# Shaping a nanobody against a GntR-type protein

A methionine, with its flexible, oily side chain, sits on a helix in the site this nanobody faces. The target is an HTH GntR-type domain-containing protein from Oscillospiraceae. All structures and binding effects here are computed, not measured, and may be mistaken.

Target sequence: MEYYSAEPRNDSTWGKSSSLHVYQMLRGSILTQKLAPGTRLTETAVAKDLCVSLTPVRQAFSMLATQGLLAVFPYRGTFVTILTKEYANDIISIRKVLEPLACDLAFEHLTPADADYLYLQCEMADIKAKSGNILASIDYDIRFHEFFFEKSNNALLLQVWDTMKNRVAFFQAGTKHIITSKVPLLVNRHGEMIRAVRQMDREALLAAMIAHLEITMCNAKLPSAREISYL

Starting nanobody: QVQLVESGGGLVQAGGSLRLSCTASGRISILDYIAWFRQAPGKEREFLATVDLDDDETYYMDSVKGRFTISRDKGKNTVYLQMDSLKPEDTAVYYCTAFNSRDPDLLYWGQGTQVTVSS

A model of the two together, with the target as the first chain:
Amino acid sequence: MEYYSAEPRNDSTWGKSSSLHVYQMLRGSILTQKLAPGTRLTETAVAKDLCVSLTPVRQAFSMLATQGLLAVFPYRGTFVTILTKEYANDIISIRKVLEPLACDLAFEHLTPADADYLYLQCEMADIKAKSGNILASIDYDIRFHEFFFEKSNNALLLQVWDTMKNRVAFFQAGTKHIITSKVPLLVNRHGEMIRAVRQMDREALLAAMIAHLEITMCNAKLPSAREISYL
Amino acid sequence: QVQLVESGGGLVQAGGSLRLSCTASGRISILDYIAWFRQAPGKEREFLATVDLDDDETYYMDSVKGRFTISRDKGKNTVYLQMDSLKPEDTAVYYCTAFNSRDPDLLYWGQGTQVTVSS
């Protein structure tokens, strides 16, 4: 089985850094679809493939399951999550509450210069997508939205985002819009939010985030839950 | 702290060329990109090109790809923007920026250098 490529560390870094390495390799493999949705994974097969012990693999599986990238069925196995219309809509409905709240709380801490940072995230996401580096492109898109949670000065809200952000990345990867040359430029899709920050216009920022999320869902082409099954 | 100084701007006729320089000083090791922007009068700043400081890979916006080339002299901590086939719409103040893509507090701007392209 082929995984997302990162230079593996030697055995002297075994332990927590090995768990992080396994996690990042599996996450990258899921988001790039080298591990296709619905694929069954076992801890022993992954440990063998990556030349690591079972402990770091178990820890990585636990993290990925908590983040919604693996679906765990007791006595049936562990599978790469399948993104359905229903699951995507659940993700978007939660984002439509959390992200405007993050924008609103962050606004007390924004300056017009923050628009430069936000713009760079979008440009880097578009550049990485055009060069075929889909994982990096997704990470830059996530960082755009995460900025508002970091600026919100609400540590609990940021923790809630941390549980959601990998589901958001999974949504981005599963819609395949990032992988093809037909993906609309992120700088264009986020332009109203960037402009609102530069102009320090709170109402425009909140409205632009909600509109962005609604358009994002409208562009998704996904199977219904009735059309899929885990084996 | 990082300081950036742009140079090489000026007046040029359409179809001509200029080479801009951006010299960086200070704690450059904490940054992962150096990029060029421009801002024409009455317009927003526009991203043009960037170089990844770790692997020297270069990236360009479609509007300048093929006409502009970014390059680096590591020994002088200098990044260049070679601008060929200049058009009057390239008239702008050109800015060098250096940043860490994961830390918004590590975003530095130069003072800018004027480029004017006459028809």
């Amino acid at each position: 089985m082929e995984y997302y490529s990162a230079e593996p560390r030697n055995d002297s870094t075994w332990g927590k850094s090995s768990s992080l390495h396994v996690y990042q390799m599996l996450r990258g493999s899921i988001l790039t679809q080298k591990l296709a949705p619905g694929t069954r994974l076992t801890e022993t097969a992954v440990a063998k493939d990556l030349c690591v012990s079972l402990t770091p693999v178990r820890q990585a599986f636990s993290m990925l399951a908590t983040q919604g990238l693996l679906a765990v069925f007791p006595y049936r196995g562990t599978f790469v999550t399948i993104l359905t219309k229903e699951y995507a809509n659940d993700i978007i409905s939660i984002r439509k509450v959390l992200e405007p709240l993050a924008c609103d709380l962050a606004f007390e801490h924004l300056t017009p210069a923050d628009a430069d940072y936000l713009y760079l995230q979008c440009e880097m996401a578009d550049i990485k997508a055009k060069s075929g580096n889909i994982l990096a492109s997704i990470d830059y898109d996530i960082r755009f939205h995460e900025f508002f949670f970091e600026k919100s000065n609400n540590a609990l809200l940021l923790q809630v985002w941390d549980t959601m952000k990998n589901r958001v990345a999974f949504f981005q990867a599963g819609t395949k819009h990032i992988i093809t040359s037909k993906v609309p430029l992120l700088v264009n899709r986020h332009g109203e939010m960037i402009r609102a920050v530069r102009q320090m216009d709170r109402e425009a920022l909140l409205a632009a985030m909600i509109a962005h999320l609604e358009i994002t869902m409208c562009n998704a082409k996904l199977p219904s839950a009735r059309e899929i099954s885990y084996l | 702290q990082v300081q950036l100084v742009e140079s090489g701007g000026g007046l040029v006729q359409a179809g001509g060329s200029l080479r801009l320089s951006c010299t960086a000083s200070g704690r450059i090791s904490i940054l992962d990109y150096i990029a060029w922007f421009r801002q024409a009068p009455g317009k927003e700043r526009e991203f043009l090109a960037t170089v990844d400081l770790d692997d020297d890979e270069t990236y360009y916006m479609d509007s300048v790809k093929g006409r502009f080339t970014i390059s680096r002299d590591k020994g002088k901590n200098t990044v260049y923007l070679q601008m060929d086939s200049l058009k009057p719409e390239d008239t702008a103040v050109y800015y060098c920026t250096a940043f860490n893509s994961r830390d918004p507090d590590l975003l530095y701007w130069g003072q800018g250098t004027q480029v004017t392209v006459s028809s």

Residues are numbered sequentially along each chain, without an antibody numbering scheme. Every substitution is in the nanobody, and each variant is built from and compared with the reference, the best design so far.

## 1. Y59R

Tyr59 in CDR2 rests against target Ile127 and hydrogen-bonds to target Lys128. Does binding get worse or better with Y59R?

Far worse, the prediction says, and no reliable binding position emerges. Arginine probably sacrifices the ring's packing while bringing positive charge near the lysine. The starting design remains the reference.

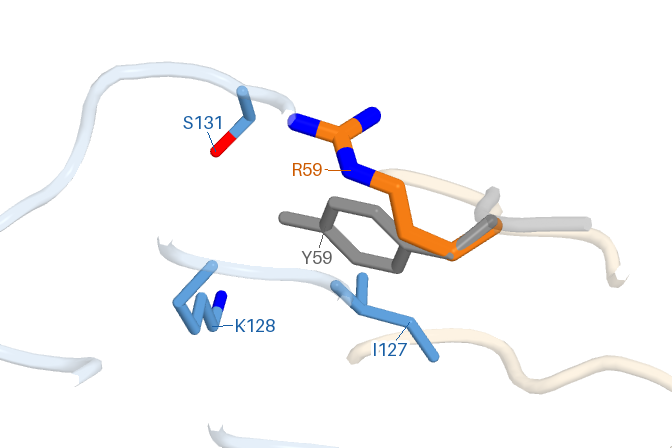
Y59R, with the old side chain gray, the new one orange, and target Ile127, Lys128 and Ser131 blue. The close-ups each come from a single predicted structure, whose polar contacts are dashed; the text follows the consensus of the predictions, so the two can differ.

## 2. I30S and F99W

Ile30 in CDR1 has no lasting target contact, while Phe99 in CDR3 lies against target Leu120. Are I30S and F99W a help, a hindrance, or neither?

A predicted help, and both enter the reference. Ser30 stays out of contact, but Trp99 spans target Leu120 and Met124. Among other shifts, binder Asp105 gains a salt bridge to target Lys151. The larger ring may cover more nonpolar surface, though this pair cannot show which substitution matters.

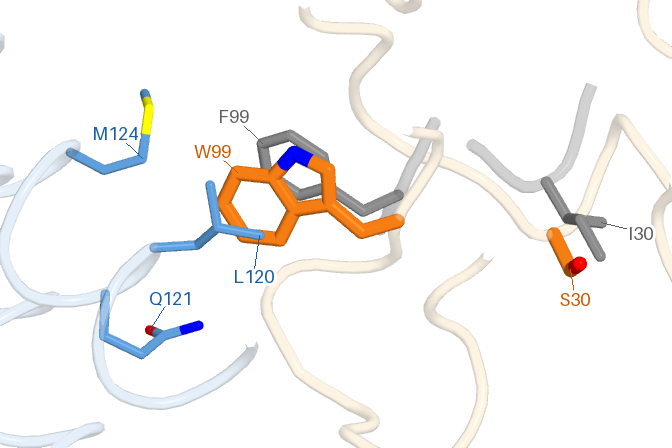
F99W and I30S, with target Leu120, Gln121 and Met124.

## 3. N100M

Asn100 in CDR3 only grazes target Tyr117. Does the N100M variant lose affinity?

Yes, predicted affinity falls sharply, and the nanobody cannot be placed with confidence. So faint a contact does not explain the loss; asparagine may instead support the loop's shape. Asn100 stays.

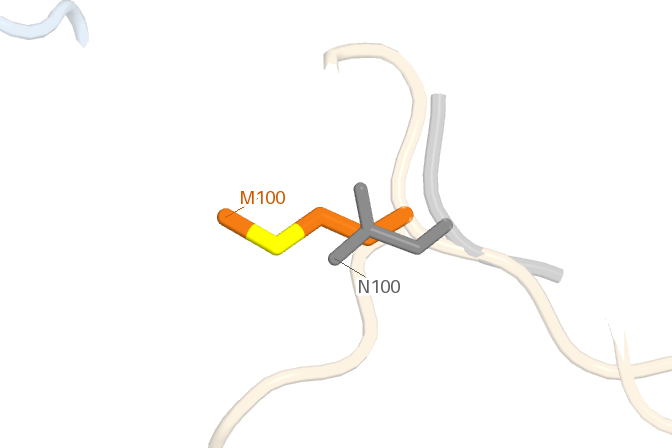
N100M, with no target residue near enough to draw.

## 4. Y59V and S101H

Binder Tyr59 meets target Ile127 and Lys128. Ser101 in CDR3 touches target Tyr140 and hydrogen-bonds to Arg143, while its backbone bonds to target Tyr117 and Gln121. Is binding worse or better with Y59V and S101H?

Worse, as modelled, so neither is kept. Val59 retains only Ile127. His101 reaches target Arg9 and keeps serine's contacts except Arg143. Losing either side-chain hydrogen bond could account for the decline.

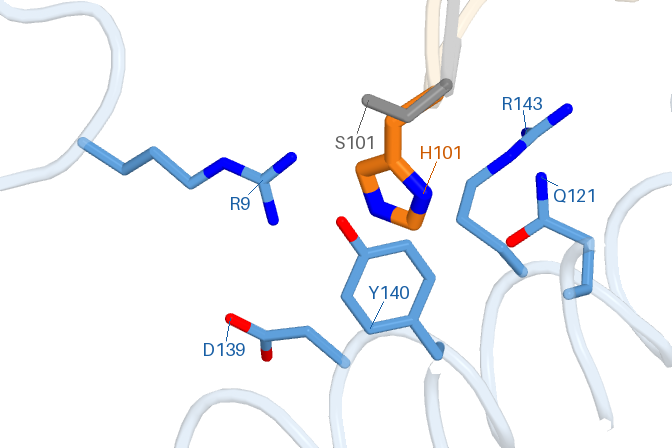
S101H, with target Arg9, Gln121, Tyr140 and Arg143.

## 5. Y33S and W99H

Tyr33 in CDR1 presses on target Met124 and hydrogen-bonds to Tyr140, while binder Trp99 covers target Leu120 and Met124. What is your verdict on Y33S with W99H: help, hindrance, or neither?

A large predicted hindrance, leaving no dependable arrangement of the complex. Both replacements are smaller and more polar, which probably uncovers the nonpolar patch around Met124. The reference stands.

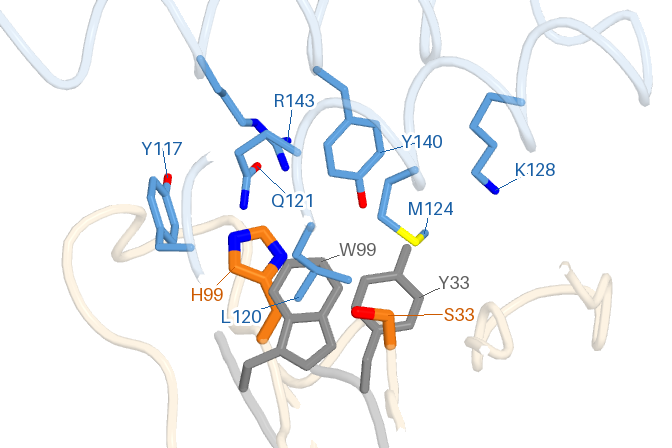
W99H and Y33S, with target Leu120, Met124 and Tyr140.

## 6. Y33P and T50N

Binder Tyr33 links target Met124 and Tyr140, and Thr50 in CDR2 brushes target Met124 and Ile127. Do Y33P and T50N cost affinity?

Yes, the computed loss is large, the placement is uncertain, and both are dropped. Proline removes the aromatic ring and hydroxyl and may distort the backbone, although Asn50 could share the blame.

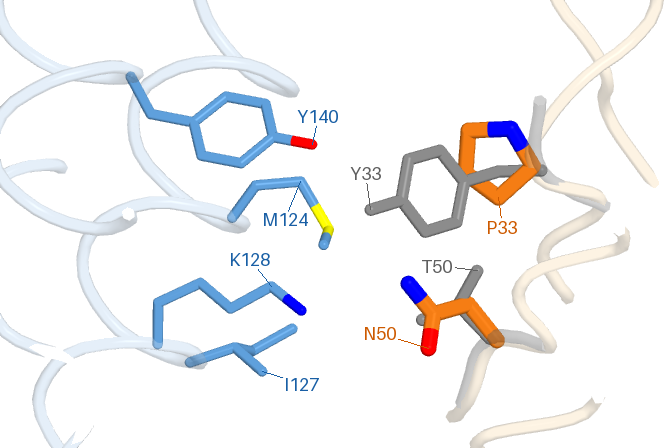
Y33P and T50N overlaid on the earlier design's pose, with target Met124, Ile127, Lys128 and Tyr140.

## 7. D54Q

Asp54 in CDR2 makes only glancing contact with target Arg9, a loop residue. Does D54Q make binding worse or better?

Better, by prediction, and Gln54 joins the reference. It has no stable target contact in this model. Elsewhere, binder Arg45 loses its salt bridge to target Asp116, and binder Ser101 its backbone bond to target Gln121. These contacts do not explain the gain.

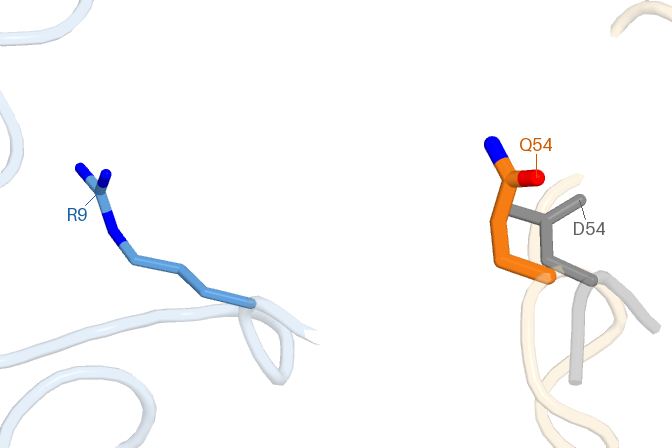
D54Q, with target Arg9.

## 8. Y59W and S101L

Binder Tyr59 still engages target Ile127 and Lys128, and binder Ser101 meets target Tyr117, Tyr140 and Arg143. Do Y59W and S101L help, hinder, or do neither?

They greatly hinder predicted binding and are discarded. Trp59 keeps Ile127, and Leu101 keeps Tyr117 and Tyr140, but the hydrogen bonds to Lys128 and Arg143 vanish. Binder Tyr33 also stops packing against target Tyr140. The added bulk seems to bring nothing that repays these losses.

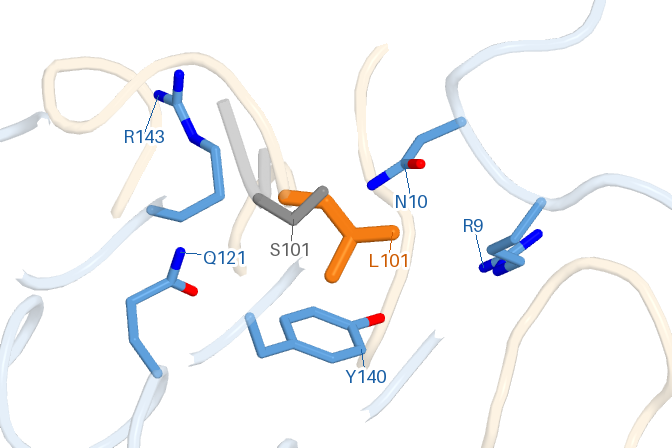
S101L, with target Arg9, Gln121, Tyr140 and Arg143.

## 9. D32T and S101I

Asp32 in CDR1 has no persistent target partner, while binder Ser101 contacts target Tyr117, Tyr140 and Arg143. Is affinity lost with D32T and S101I?

No, predicted affinity rises, and this variant becomes the reference. Thr32 remains unengaged. Ile101 gives up the Arg143 bond but nestles against target Gln121, Met124 and Tyr140, with backbone bonds to Tyr117 and Gln121. Binder Asp52 gains a salt bridge to target Lys128, while binder Asp105 loses its bridge to target Lys151. Isoleucine branches closer to the backbone than leucine and may fit this spot better, though neither is tested alone.

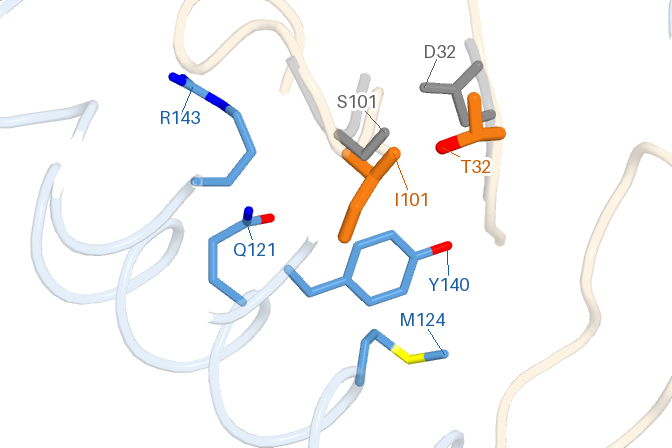
S101I and D32T, with target Gln121, Met124, Tyr140 and Arg143.

## 10. T32D and W99F

Binder Thr32 lacks a lasting contact, and binder Trp99 lies over target Leu120 and Met124. Does binding worsen or improve with T32D and W99F?

Most likely neither: the prediction is about the same, and the reference holds. Phe99 reaches both of tryptophan's partners, and binder Asp32 and Asp52 form salt bridges with target Arg9. Threonine appears dispensable, which points to Ile101 as the source of the preceding gain.

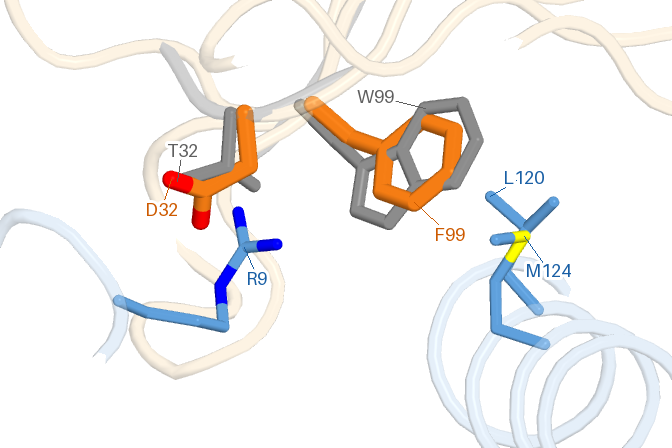
W99F and T32D, with target Arg9, Leu120 and Met124.

## 11. D52Q and L107F

Asp52 in CDR2 pairs with target Lys128, and Leu107 in CDR3 sits against target Asp116, Tyr117 and Leu120. Would you call D52Q with L107F a help, a hindrance, or neither?

A severe predicted hindrance, with no convincing bound arrangement, so both are rejected. Neutral glutamine cannot make the salt bridge, and a rigid phenylalanine ring may crowd the target helix. Either could be responsible.

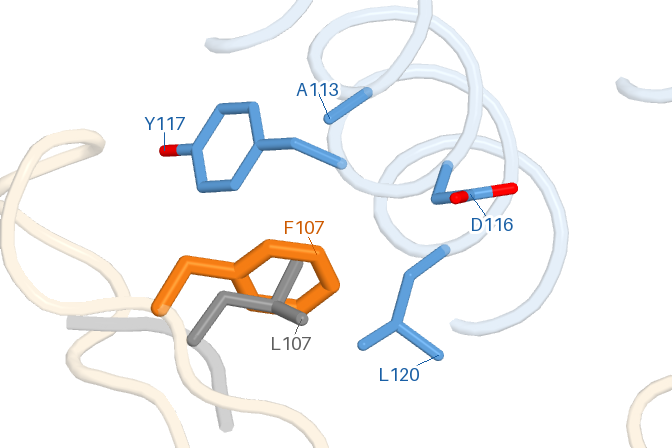
L107F, with target Ala113, Asp116, Tyr117 and Leu120.

## 12. Q54D and I101T

In the current reference, binder Gln54 hydrogen-bonds to target Arg9, and binder Ile101 fits against target Gln121, Met124 and Tyr140. Does the variant with Q54D and I101T lose affinity?

Yes, modelled affinity drops, and the reference is unchanged. Asp54 has no regular partner, and binder Asp52 loses target Lys128. Thr101 keeps Tyr140 and bonds to target Arg143 but lets go of Gln121 and Met124. Nonpolar packing may be worth more than that bond, although undoing the favorable D54Q could also explain the result.

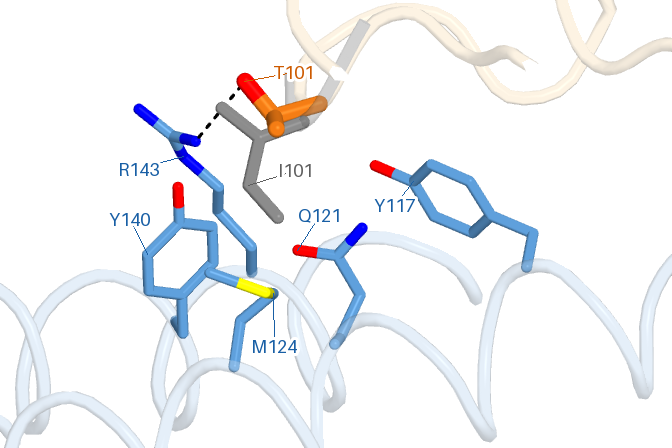
I101T, with target Tyr117, Gln121, Met124, Tyr140 and Arg143.

## 13. W99F

Binder Trp99 covers target Leu120 and Met124. Is binding worse or better with W99F alone?

Neither, as far as the prediction can tell, so Trp99 stays. Phe99 touches the same residues, suggesting that either ring suffices in this setting. That cautions against crediting tryptophan alone for the gain in variant 2.

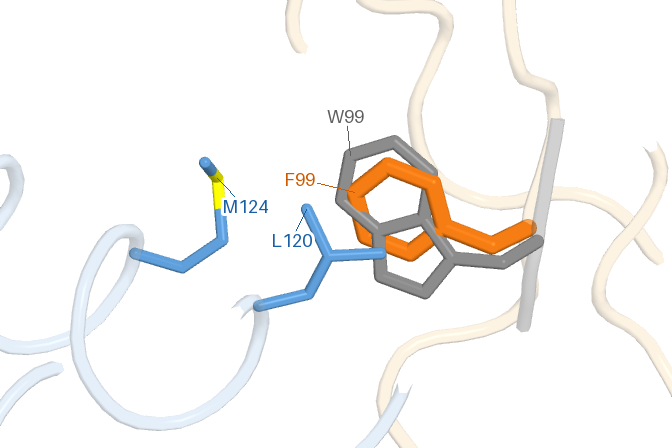
W99F, with target Leu120 and Met124.

## 14. Y33M and Y59V

Binder Tyr33 and Tyr59 lean on target Met124 and Ile127 and hydrogen-bond to target Tyr140 and Lys128, respectively. What is the verdict on Y33M with Y59V: help, hindrance, or neither?

A major computed hindrance, with no trustworthy placement, and neither is kept. Methionine and valine are nonpolar but lack tyrosine's ring and hydroxyl, so oiliness alone is probably insufficient at one or both positions.

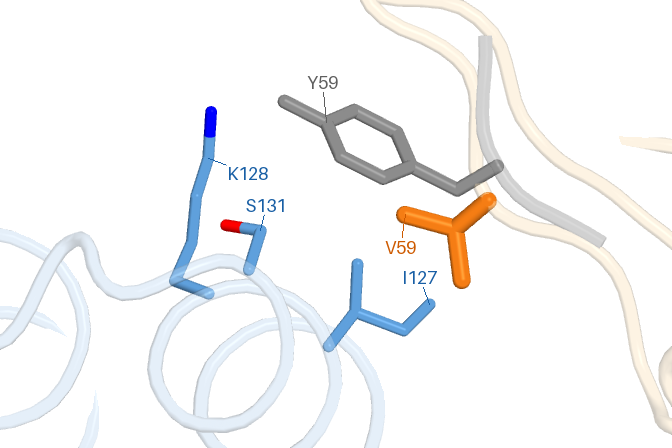
Y59V overlaid on the earlier design's pose, with target Ile127, Lys128 and Ser131.

## What this target wants from a binder

The best design is variant 9, which carries I30S, D32T, D54Q, F99W and S101I and is predicted to bind far better than the start, through a confidently modelled interface.

Final nanobody: QVQLVESGGGLVQAGGSLRLSCTASGRISSLTYIAWFRQAPGKEREFLATVDLQDDETYYMDSVKGRFTISRDKGKNTVYLQMDSLKPEDTAVYYCTAWNIRDPDLLYWGQGTQVTVSS

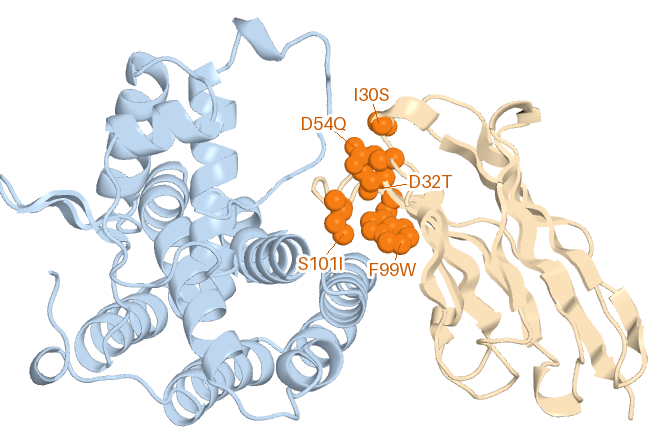
The final complex, with the target pale blue, the nanobody pale orange, and side chains that differ from the start as orange spheres.

The predictions favor nonpolar cover for target Leu120, Met124 and Ile127, with hydrogen bonds alongside. On the binder, that means tyrosines at 33 and 59, tryptophan or phenylalanine at 99, and probably isoleucine at 101. Binder Phe37, Phe47, Pro104 and Trp109 extend the packing, though no variant tests them. At the binder's edge, glutamine is favored over aspartate at 54 for unclear reasons, while 32 appears to accept threonine or aspartate.

The predictions also favor keeping binder Asn100 over methionine, and keeping the combination of acidic Asp52 and aliphatic Leu107. They disfavor arginine at binder position 59, beside target Lys128, and every variant that replaces binder Tyr33 or Tyr59, although most of that evidence comes from paired substitutions.